Mutational analysis of a nanobody designed against ribosomal protein uS11

The target was small ribosomal subunit protein uS11 from Prochlorococcus marinus.

Target sequence: MAKPTKKTGSKKTKRNVPNGVAHIQSTFNNTIVSIADTAGEVIAWSSAGASGFKGARKGTPFAAQTAAEAAARRALEQGMRQIEVLVRGPGSGRETAIRALQVAGLEITLIRDVTPLPHNGCRRPKRRRV

Starting nanobody, numbered sequentially along the chain: QVQLVESGGGLVQAGGSLRLSCAASGRGFRILVMGWFRQAPGKERESVAAISLSRGYTHYADSVKGRFTISRDNSKNTVYLQMNSLKPEDTAVYYCAALAPKLSDPDDLSEYWGQGTQVTVSS

This is the structural model for those sequences.
């Protein structure tokens, strides 16, 4: 009595969200990968913690790869094919996460580092305007 | 910051149903997405279902599609997982998780986790 669950169209990417934005937030202690549609709605998310890594292992490139693979798989299930990647933070896993998104099958059209500058720190002294 | 409290776990016979709840508390209601993960003994943690809190986008693991339904009540900052037609392989600790900005830096996303609730499905 076999029921082929793989043949129902309703189990595939019914939303058809072909374009999106991936956010990679990489700290020394974690990598979070979230993938949103073009309206900014998160449709897939994973992290080193969501993949079961604990403690210092959450900050490793391997944990970042695992997080990115999981998020990419969910986005691909929603029909996503092309993404822009916004990367934030200094963690060691950011390049590994970017590569894992591409290896999983997402076409990366743009990569941008959006790490914000400190508000009160590293600005040059203001120059006088004449 | 965000605190998550799961409830609704327990022991149920195969074919039965359970409804898990995850209530979020803390400052602000900028939670972007909430979801359920599970981990059986000796297995990797896996995503079960998630829902975005703005527009209600959902996704499900293939293994639970058609049996589990995630829903939200934004007025209570609560998500629910309705689990129907339960099977012994659904036995696991179920964790609620959320993605939200940190209080210390609203541009810096963080993940928050509940303590987990045991679901056991007997044959």
């Amino acid at each position: 009595m076999a029921k082929p669950t793989k043949k129902t169209g309703s189990k595939k990417t019914k939303r058809n969200v072909p374009n999106g934005v991936a956010h990679i937030q990489s700290t020394f202690n974690n990598t979070i990968v979230s993938i949103a549609d073009t309206a900014g709605e998160v449709i897939a998310w994973s992290s080193a913690g969501a993949s079961g890594f604990k403690g210092a292992r959450k900050g490793t490139p391997f944990a970042a790869q695992t997080a990115a693979e999981a998020a990419a798989r969910r986005a691909l299930e929603q029909g996503m094919r092309q993404i822009e990647v916004l990367v934030r933070g200094p963690g060691s896993g950011r390049e590994t996460a970017i590569r894992a998104l591409q290896v999983a099958g997402l076409e990366i059209t743009l990569i941008r580092d959006v790490t914000p500058l400190p508000h009160n720190g590293c600005r040059r002294p203001k120059r006088r305007r004449v | 910051q965000v605190q998550l409290v799961e409830s609704g776990g327990g022991l149920v016979q195969a074919g039965g149903s359970l409804r898990l709840s995850c209530a979020a508390s803390g400052r602000g209601f900028r939670i972007l997405v909430m979801g359920w993960f599970r981990q059986a003994p000796g297995k990797e943690r896996e995503s079960v279902a998630a829902i975005s809190l703005s527009r209600g986008y959902t996704h499900y693991a293939d293994s639970v599609k058609g049996r589990f339904t995630i829903s939200r009540d934004n007025s209570k900052n609560t998500v629910y997982l309705q689990m129907n037609s339960l099977k012994p392989e659904d036995t696991a600790v179920y964790y609620c998780a959320a993605l939200a900005p940190k209080l210390s830096d609203p541009d810096d996303l963080s993940e928050y986790w509940g303590q987990g609730t045991q679901v056991t499905v007997s044959s």

No experimental measurements were used, and all structures and binding effects were predicted computationally.

Relative to the starting design, which served as the first reference, Ser110→Tyr made the nanobody a better predicted binder. In CDR3, the serine had grazed target Gln25 and Ile32, and the tyrosine grazed only Ile32, so the contacts did not explain the gain. This mutant became the reference.

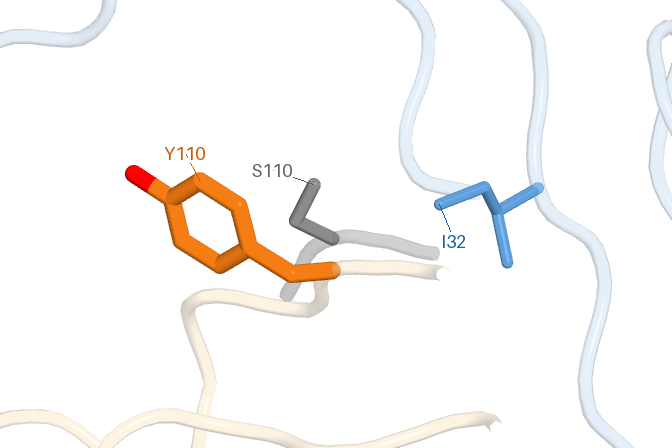
Ser110→Tyr beside target Ile32, with the old side chain in gray, the new in orange and the target in blue. Each close-up shows one of several predicted models, with close polar atoms joined by dashes; a bond that most other predictions lack is treated as absent in the text.

Under Leu99→Phe and Asp108→Gly, both in CDR3, predicted affinity hardly moved. Leu99 had rested on target Trp45, and the larger ring also reached Ser34 and Val42, although binder Leu32 lost its contact with Val42. Position 108 remained marginal to the interface. Neither mutation was kept.

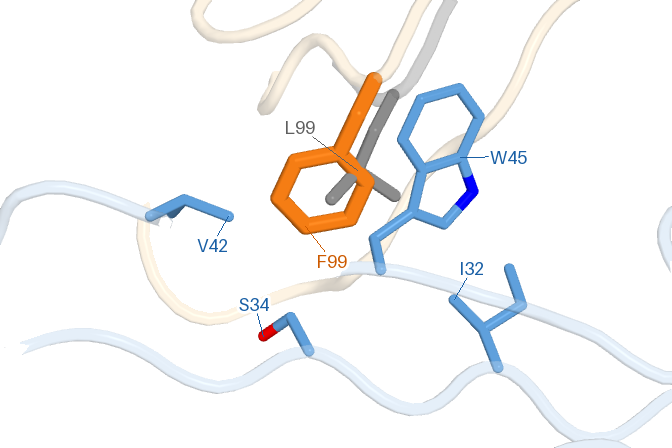
Leu99→Phe with target Ile32, Ser34, Val42 and Trp45.

The mutant combining Ser54→Gly, Pro101→Arg and Asp107→Gly was predicted to bind more strongly than the reference, and replaced it. Position 54 gave up a hydrogen bond to target Glu41, position 107 lost a backbone hydrogen bond to target Arg88, and position 101 still made no lasting contact. In CDR2, however, Arg55 gained a salt bridge to target Glu41, while Gly56 and Thr58 formed backbone hydrogen bonds to target Glu41 and Gln78, respectively. Glycine may have let this loop settle closer, but no mutation was tested alone.

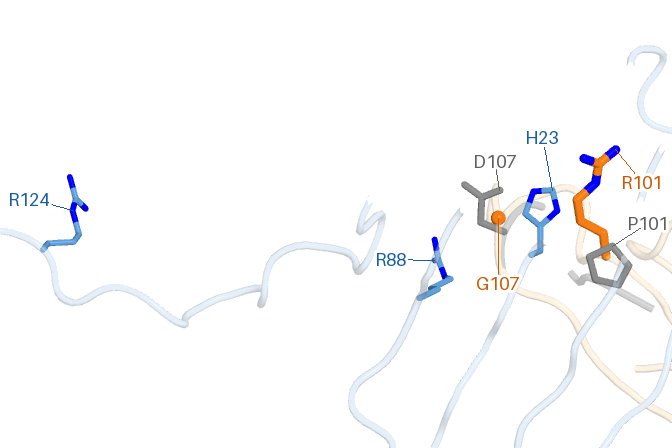
Asp107→Gly and Pro101→Arg with target His23, Arg88 and Arg124.

For Arg55→Tyr, the prediction was essentially unaltered binding. The tyrosine gave up salt bridges to target Asp37 and Glu41, but kept the packing and backbone hydrogen bond at Glu41 and lay against target Arg15. Packing may have offset the lost charge pairing. Arg55 was retained.

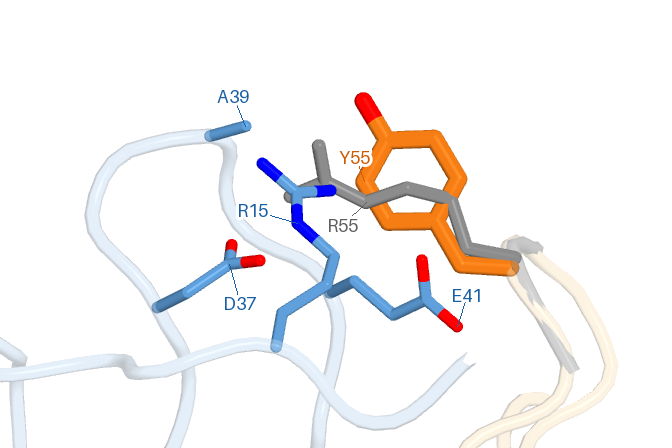
Arg55→Tyr with target Arg15, Asp37, Ala39 and Glu41.

Compared with the reference, Leu99→Val with Leu109→His gave a poorer predicted binder and was discarded. The shorter valine still met target Trp45, and the histidine added packing on target His23 and a hydrogen bond to Ser34. Binder Arg55, however, lost both salt bridges. Since Tyr55 had done without them, that loss was an incomplete explanation.

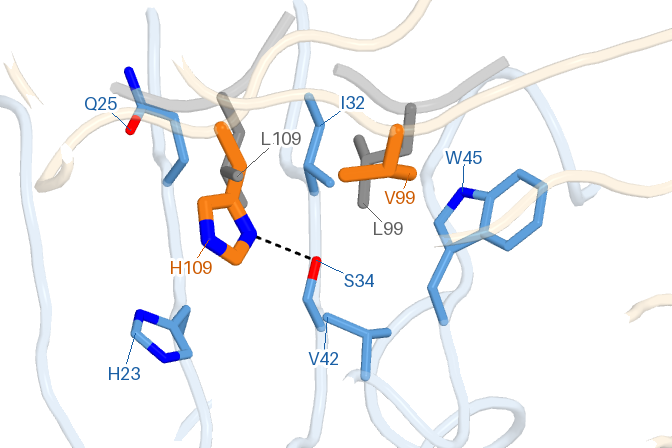
Leu99→Val and Leu109→His with target His23, Gln25, Ser34 and Trp45.

With Leu99→Arg and Gly107→Met, predicted affinity fell sharply, and the pair was rejected. The complex could not be modelled reliably, leaving the new contacts unknown. Burying a charge where leucine had met target Trp45 could have been costly, although the methionine may also have contributed.

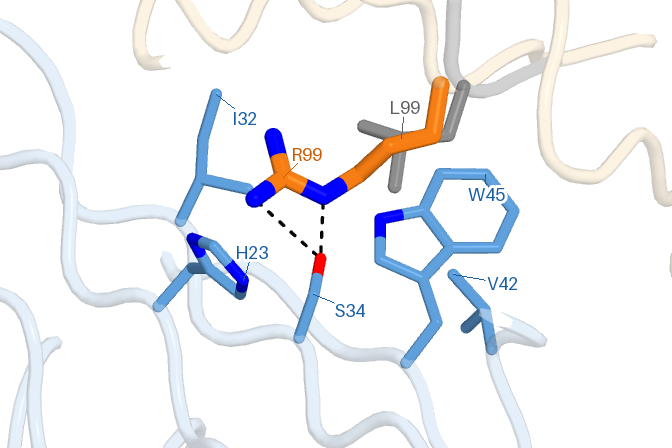
Leu99→Arg with target His23, Ile32, Ser34, Val42 and Trp45.

Computed binding of the Thr58→Val mutant was on par with that of the reference, which stayed in place. This CDR2 residue bonded to target Gln78 through its backbone, which valine could do equally well.

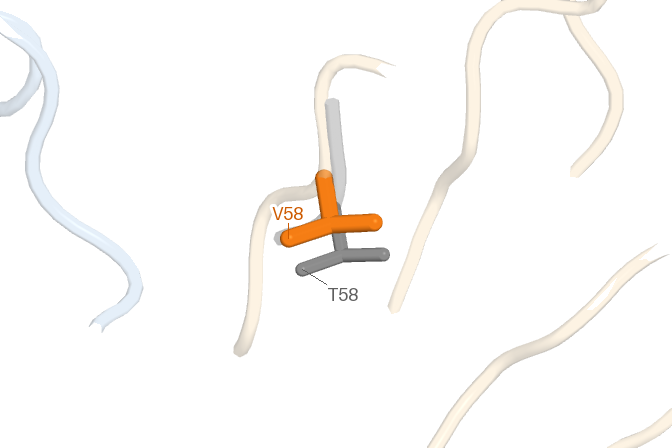
Thr58→Val, with no target residue near enough to be drawn.

Modelling of Leu99→Met with Leu109→Gly indicated severely impaired binding. Methionine lay against target Ser34 and Trp45, and glycine preserved the backbone hydrogen bond to target Gln25. Farther away, binder Ser52, Arg55 and Gly56 each lost an interaction with target Glu41. A more flexible CDR3 may have unsettled the wider interface. Both mutations were dropped.

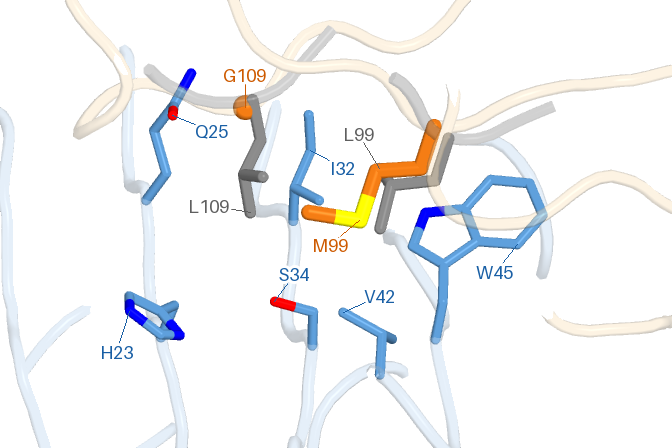
Leu99→Met and Leu109→Gly with target Gln25, Ser34, Val42 and Trp45.

Relative to the reference, Asp108→Glu produced an equivalent predicted binder and was not adopted. By this stage the aspartate formed a salt bridge with target Arg88. The longer glutamate kept it and added packing against the arginine, without evident benefit.

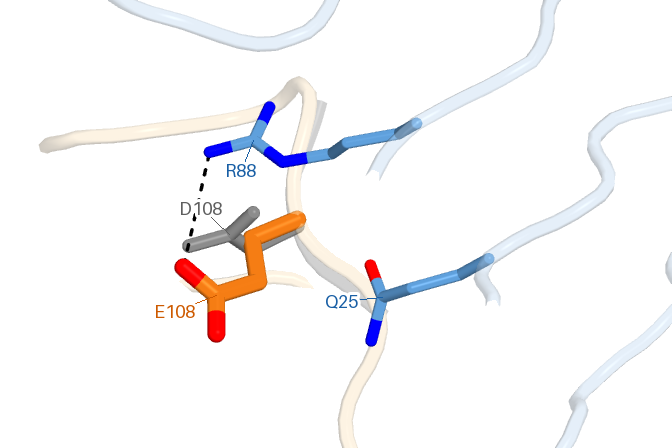
Asp108→Glu with target Gln25 and Arg88.

Under Tyr57→Phe, Gly107→Tyr and Asp108→Pro, expected affinity stayed about level. In CDR2, phenylalanine maintained the ring's packing on target Glu41 and Ile43 and extended it to Arg15 and Val17. Tyr107 only brushed the target, while Pro108 exchanged the salt bridge with target Arg88 for packing. Gains and losses may have cancelled, and the reference stood.

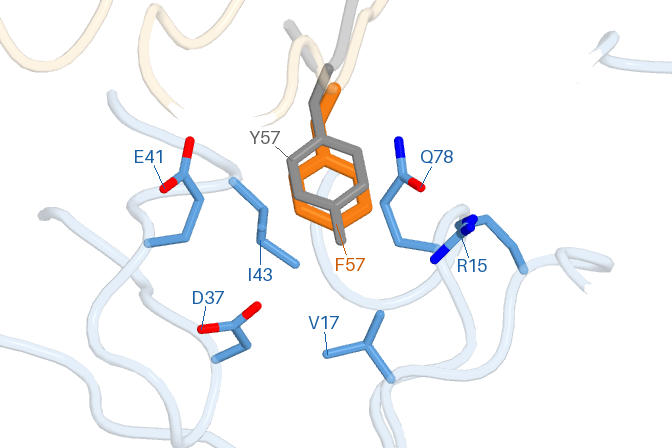
Tyr57→Phe with target Arg15, Val17, Glu41 and Ile43.

The mutant carrying Gly35→Thr and Leu109→Tyr was computed to bind more strongly, and became the reference. In CDR1, where glycine had made no stable contact, threonine packed against target Trp45 and hydrogen-bonded to it. Tyr109 kept the backbone bond to target Gln25, covered His23 and Ser34, and hydrogen-bonded to Ser34. Filling these spaces apparently outweighed the loss of the backbone bonds from binder Gly56 and Thr58, although the two contributions could not be separated.

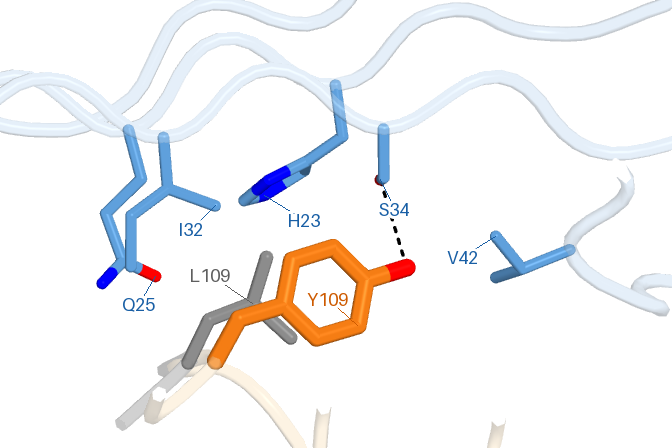
Leu109→Tyr with target His23, Gln25, Ile32, Ser34 and Val42.

For Leu53→His, Arg55→Thr and Leu99→Met, the prediction was greatly weakened binding. Position 53 remained uninvolved, but Thr55 lacked both the salt bridge and the backbone bond to target Glu41. Met99 held target Trp45 while losing Val42, which leucine had reached in this reference, and the nanobody shifted on the target. Both loops thus seemed to have lost purchase, and the set was discarded.

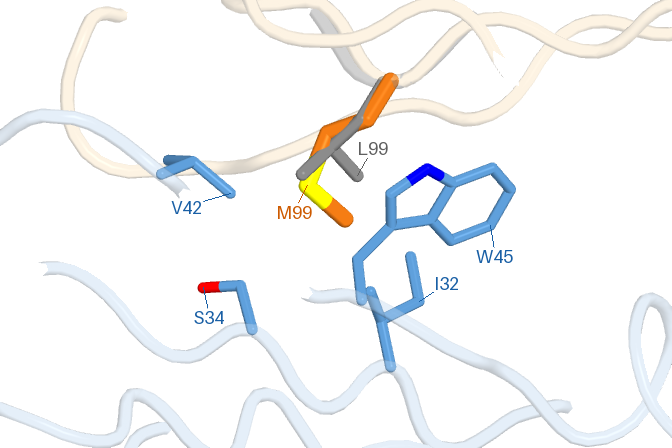
Leu99→Met with target Ile32, Ser34, Val42 and Trp45.

Against the reference, Gly56→Arg left the nanobody a comparable predicted binder and was not kept. Like glycine, the arginine only skimmed target Glu41, forming no salt bridge despite its complementary charge.

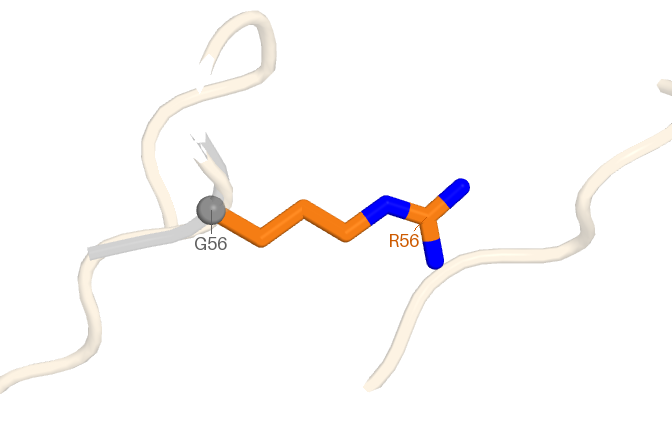
Gly56→Arg, with no target residue within drawing distance.

Under Thr58→Gly, Leu99→Pro and Tyr110→Arg, modelled affinity dropped steeply. Positions 58 and 110 had little or no target contact before or after. Proline stayed on target Trp45 but lost Val42, while binder Tyr57 and His59 lost their packing on target Glu41 and Arg74, respectively. Proline's constrained backbone may have distorted CDR3, though its effect was not isolated. None of the three was retained.

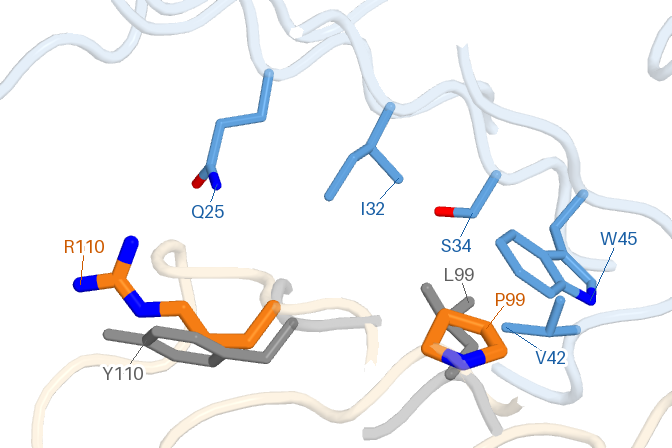
Leu99→Pro and Tyr110→Arg with target Gln25, Ile32, Val42 and Trp45.

The mutant with Thr35→Val and Tyr57→Gln had far weaker predicted binding than the reference and was rejected. Valine, lacking a hydroxyl, lost the hydrogen bond to target Trp45, and binder Phe37 no longer lay against that ring. Glutamine made only glancing contacts where tyrosine had covered target Arg15, Glu41 and Ile43. Either change, or both, could have accounted for the decline.

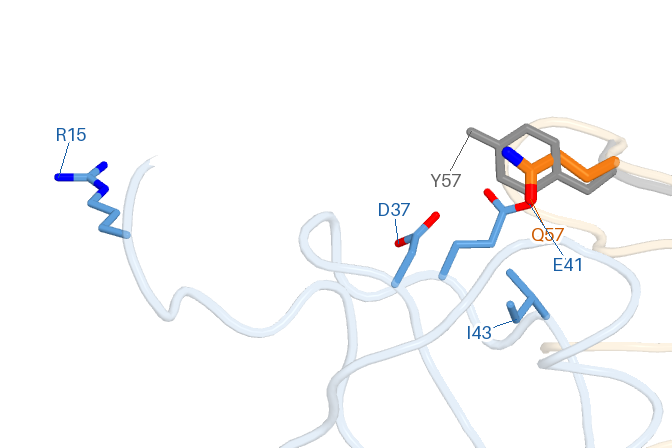
Tyr57→Gln with target Arg15, Asp37, Glu41 and Ile43.

Modelling of Tyr57→His, Tyr109→Gln and Tyr110→Arg returned roughly unchanged binding. Histidine kept a ring on target Ile43 and hydrogen-bonded to Gln78. Glutamine lost the tyrosine's packing but preserved the bonds to target Gln25 and Ser34, and position 110 remained peripheral. These polar contacts may have sufficed, even without the salt bridge from binder Asp108. The reference was retained.

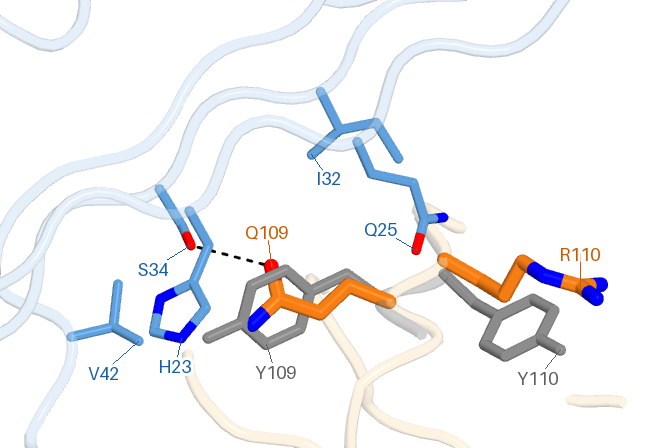
Tyr109→Gln and Tyr110→Arg with target His23, Gln25, Ile32 and Ser34.

Relative to the reference, Tyr109→Phe gave a similar predicted binder and was not carried forward. The ring still covered target His23 and Ser34 and also met Ile32, suggesting that the lost hydrogen bond to Ser34 was dispensable when packing remained.

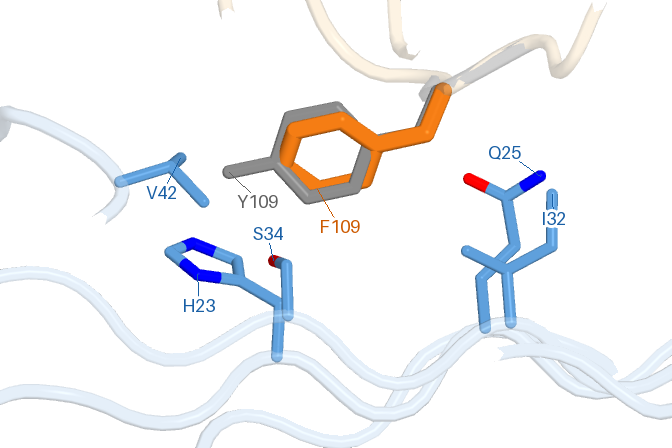
Tyr109→Phe with target His23, Gln25, Ile32 and Ser34.

Under Val33→Gly, predicted affinity declined sharply, and valine was kept. This CDR1 side chain had nestled against target Val42 and Trp45, whereas glycine scarcely reached Trp45. Binder Thr35 also lost its hydrogen bond to that tryptophan, and binder Phe37 its packing there. The valine therefore appeared both to bury nonpolar surface and to support neighbouring contacts.

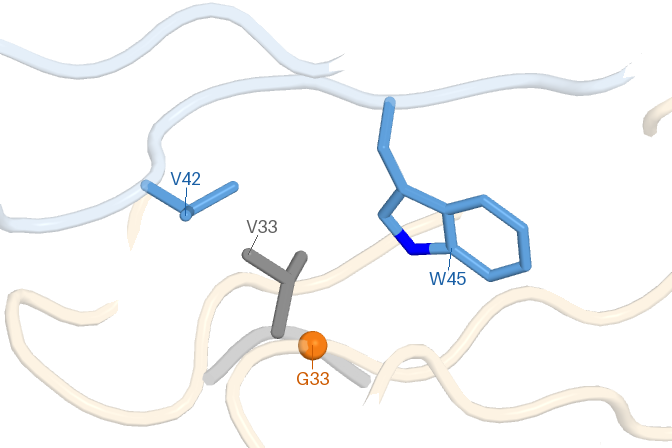
Val33→Gly with target Val42 and Trp45.

The best design overall carried Gly35→Thr, Ser54→Gly, Pro101→Arg, Asp107→Gly, Leu109→Tyr and Ser110→Tyr. It was predicted to bind far better than the starting nanobody, with a confidently modelled interface.

Final sequence: QVQLVESGGGLVQAGGSLRLSCAASGRGFRILVMTWFRQAPGKERESVAAISLGRGYTHYADSVKGRFTISRDNSKNTVYLQMNSLKPEDTAVYYCAALARKLSDPGDYYEYWGQGTQVTVSS

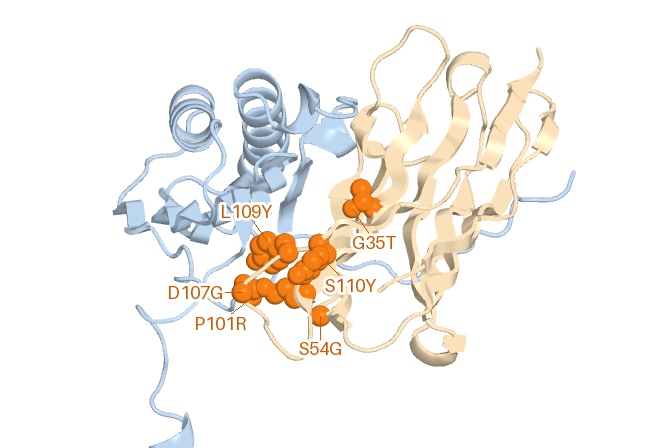
The final complex, with the target in pale blue, the binder in pale orange and the side chains that differ from the start as orange spheres.

Taken together, the predictions favored a binder that enclosed target Trp45 and nearby Val42 with largely nonpolar side chains, supplied by Val33, Thr35, Phe37, Ala97 and Leu99, with Thr35 adding a hydrogen bond. The evidence was clearest for Val33, whose removal alone was very costly. At binder position 99, leucine was favored and phenylalanine tolerated, whereas valine, methionine, proline and arginine appeared only in poorer mutants, always alongside other mutations.

Around target Glu41 and Ile43, the predictions favored a CDR2 with an aromatic ring at position 57 and arginine or tyrosine at 55, either of which preserved the backbone bond to Glu41. Near target His23, Gln25 and Ser34, they favored tyrosine or phenylalanine at binder position 109, with glutamine tolerated in combination. Binder Tyr110 was preferred to serine despite little contact, while individual salt bridges seemed replaceable. The predictions argued most directly against leaving a gap beside target Trp45 and, less certainly because other mutations accompanied them, against Val35, Thr55, Gln57 and Gly109 in the binder.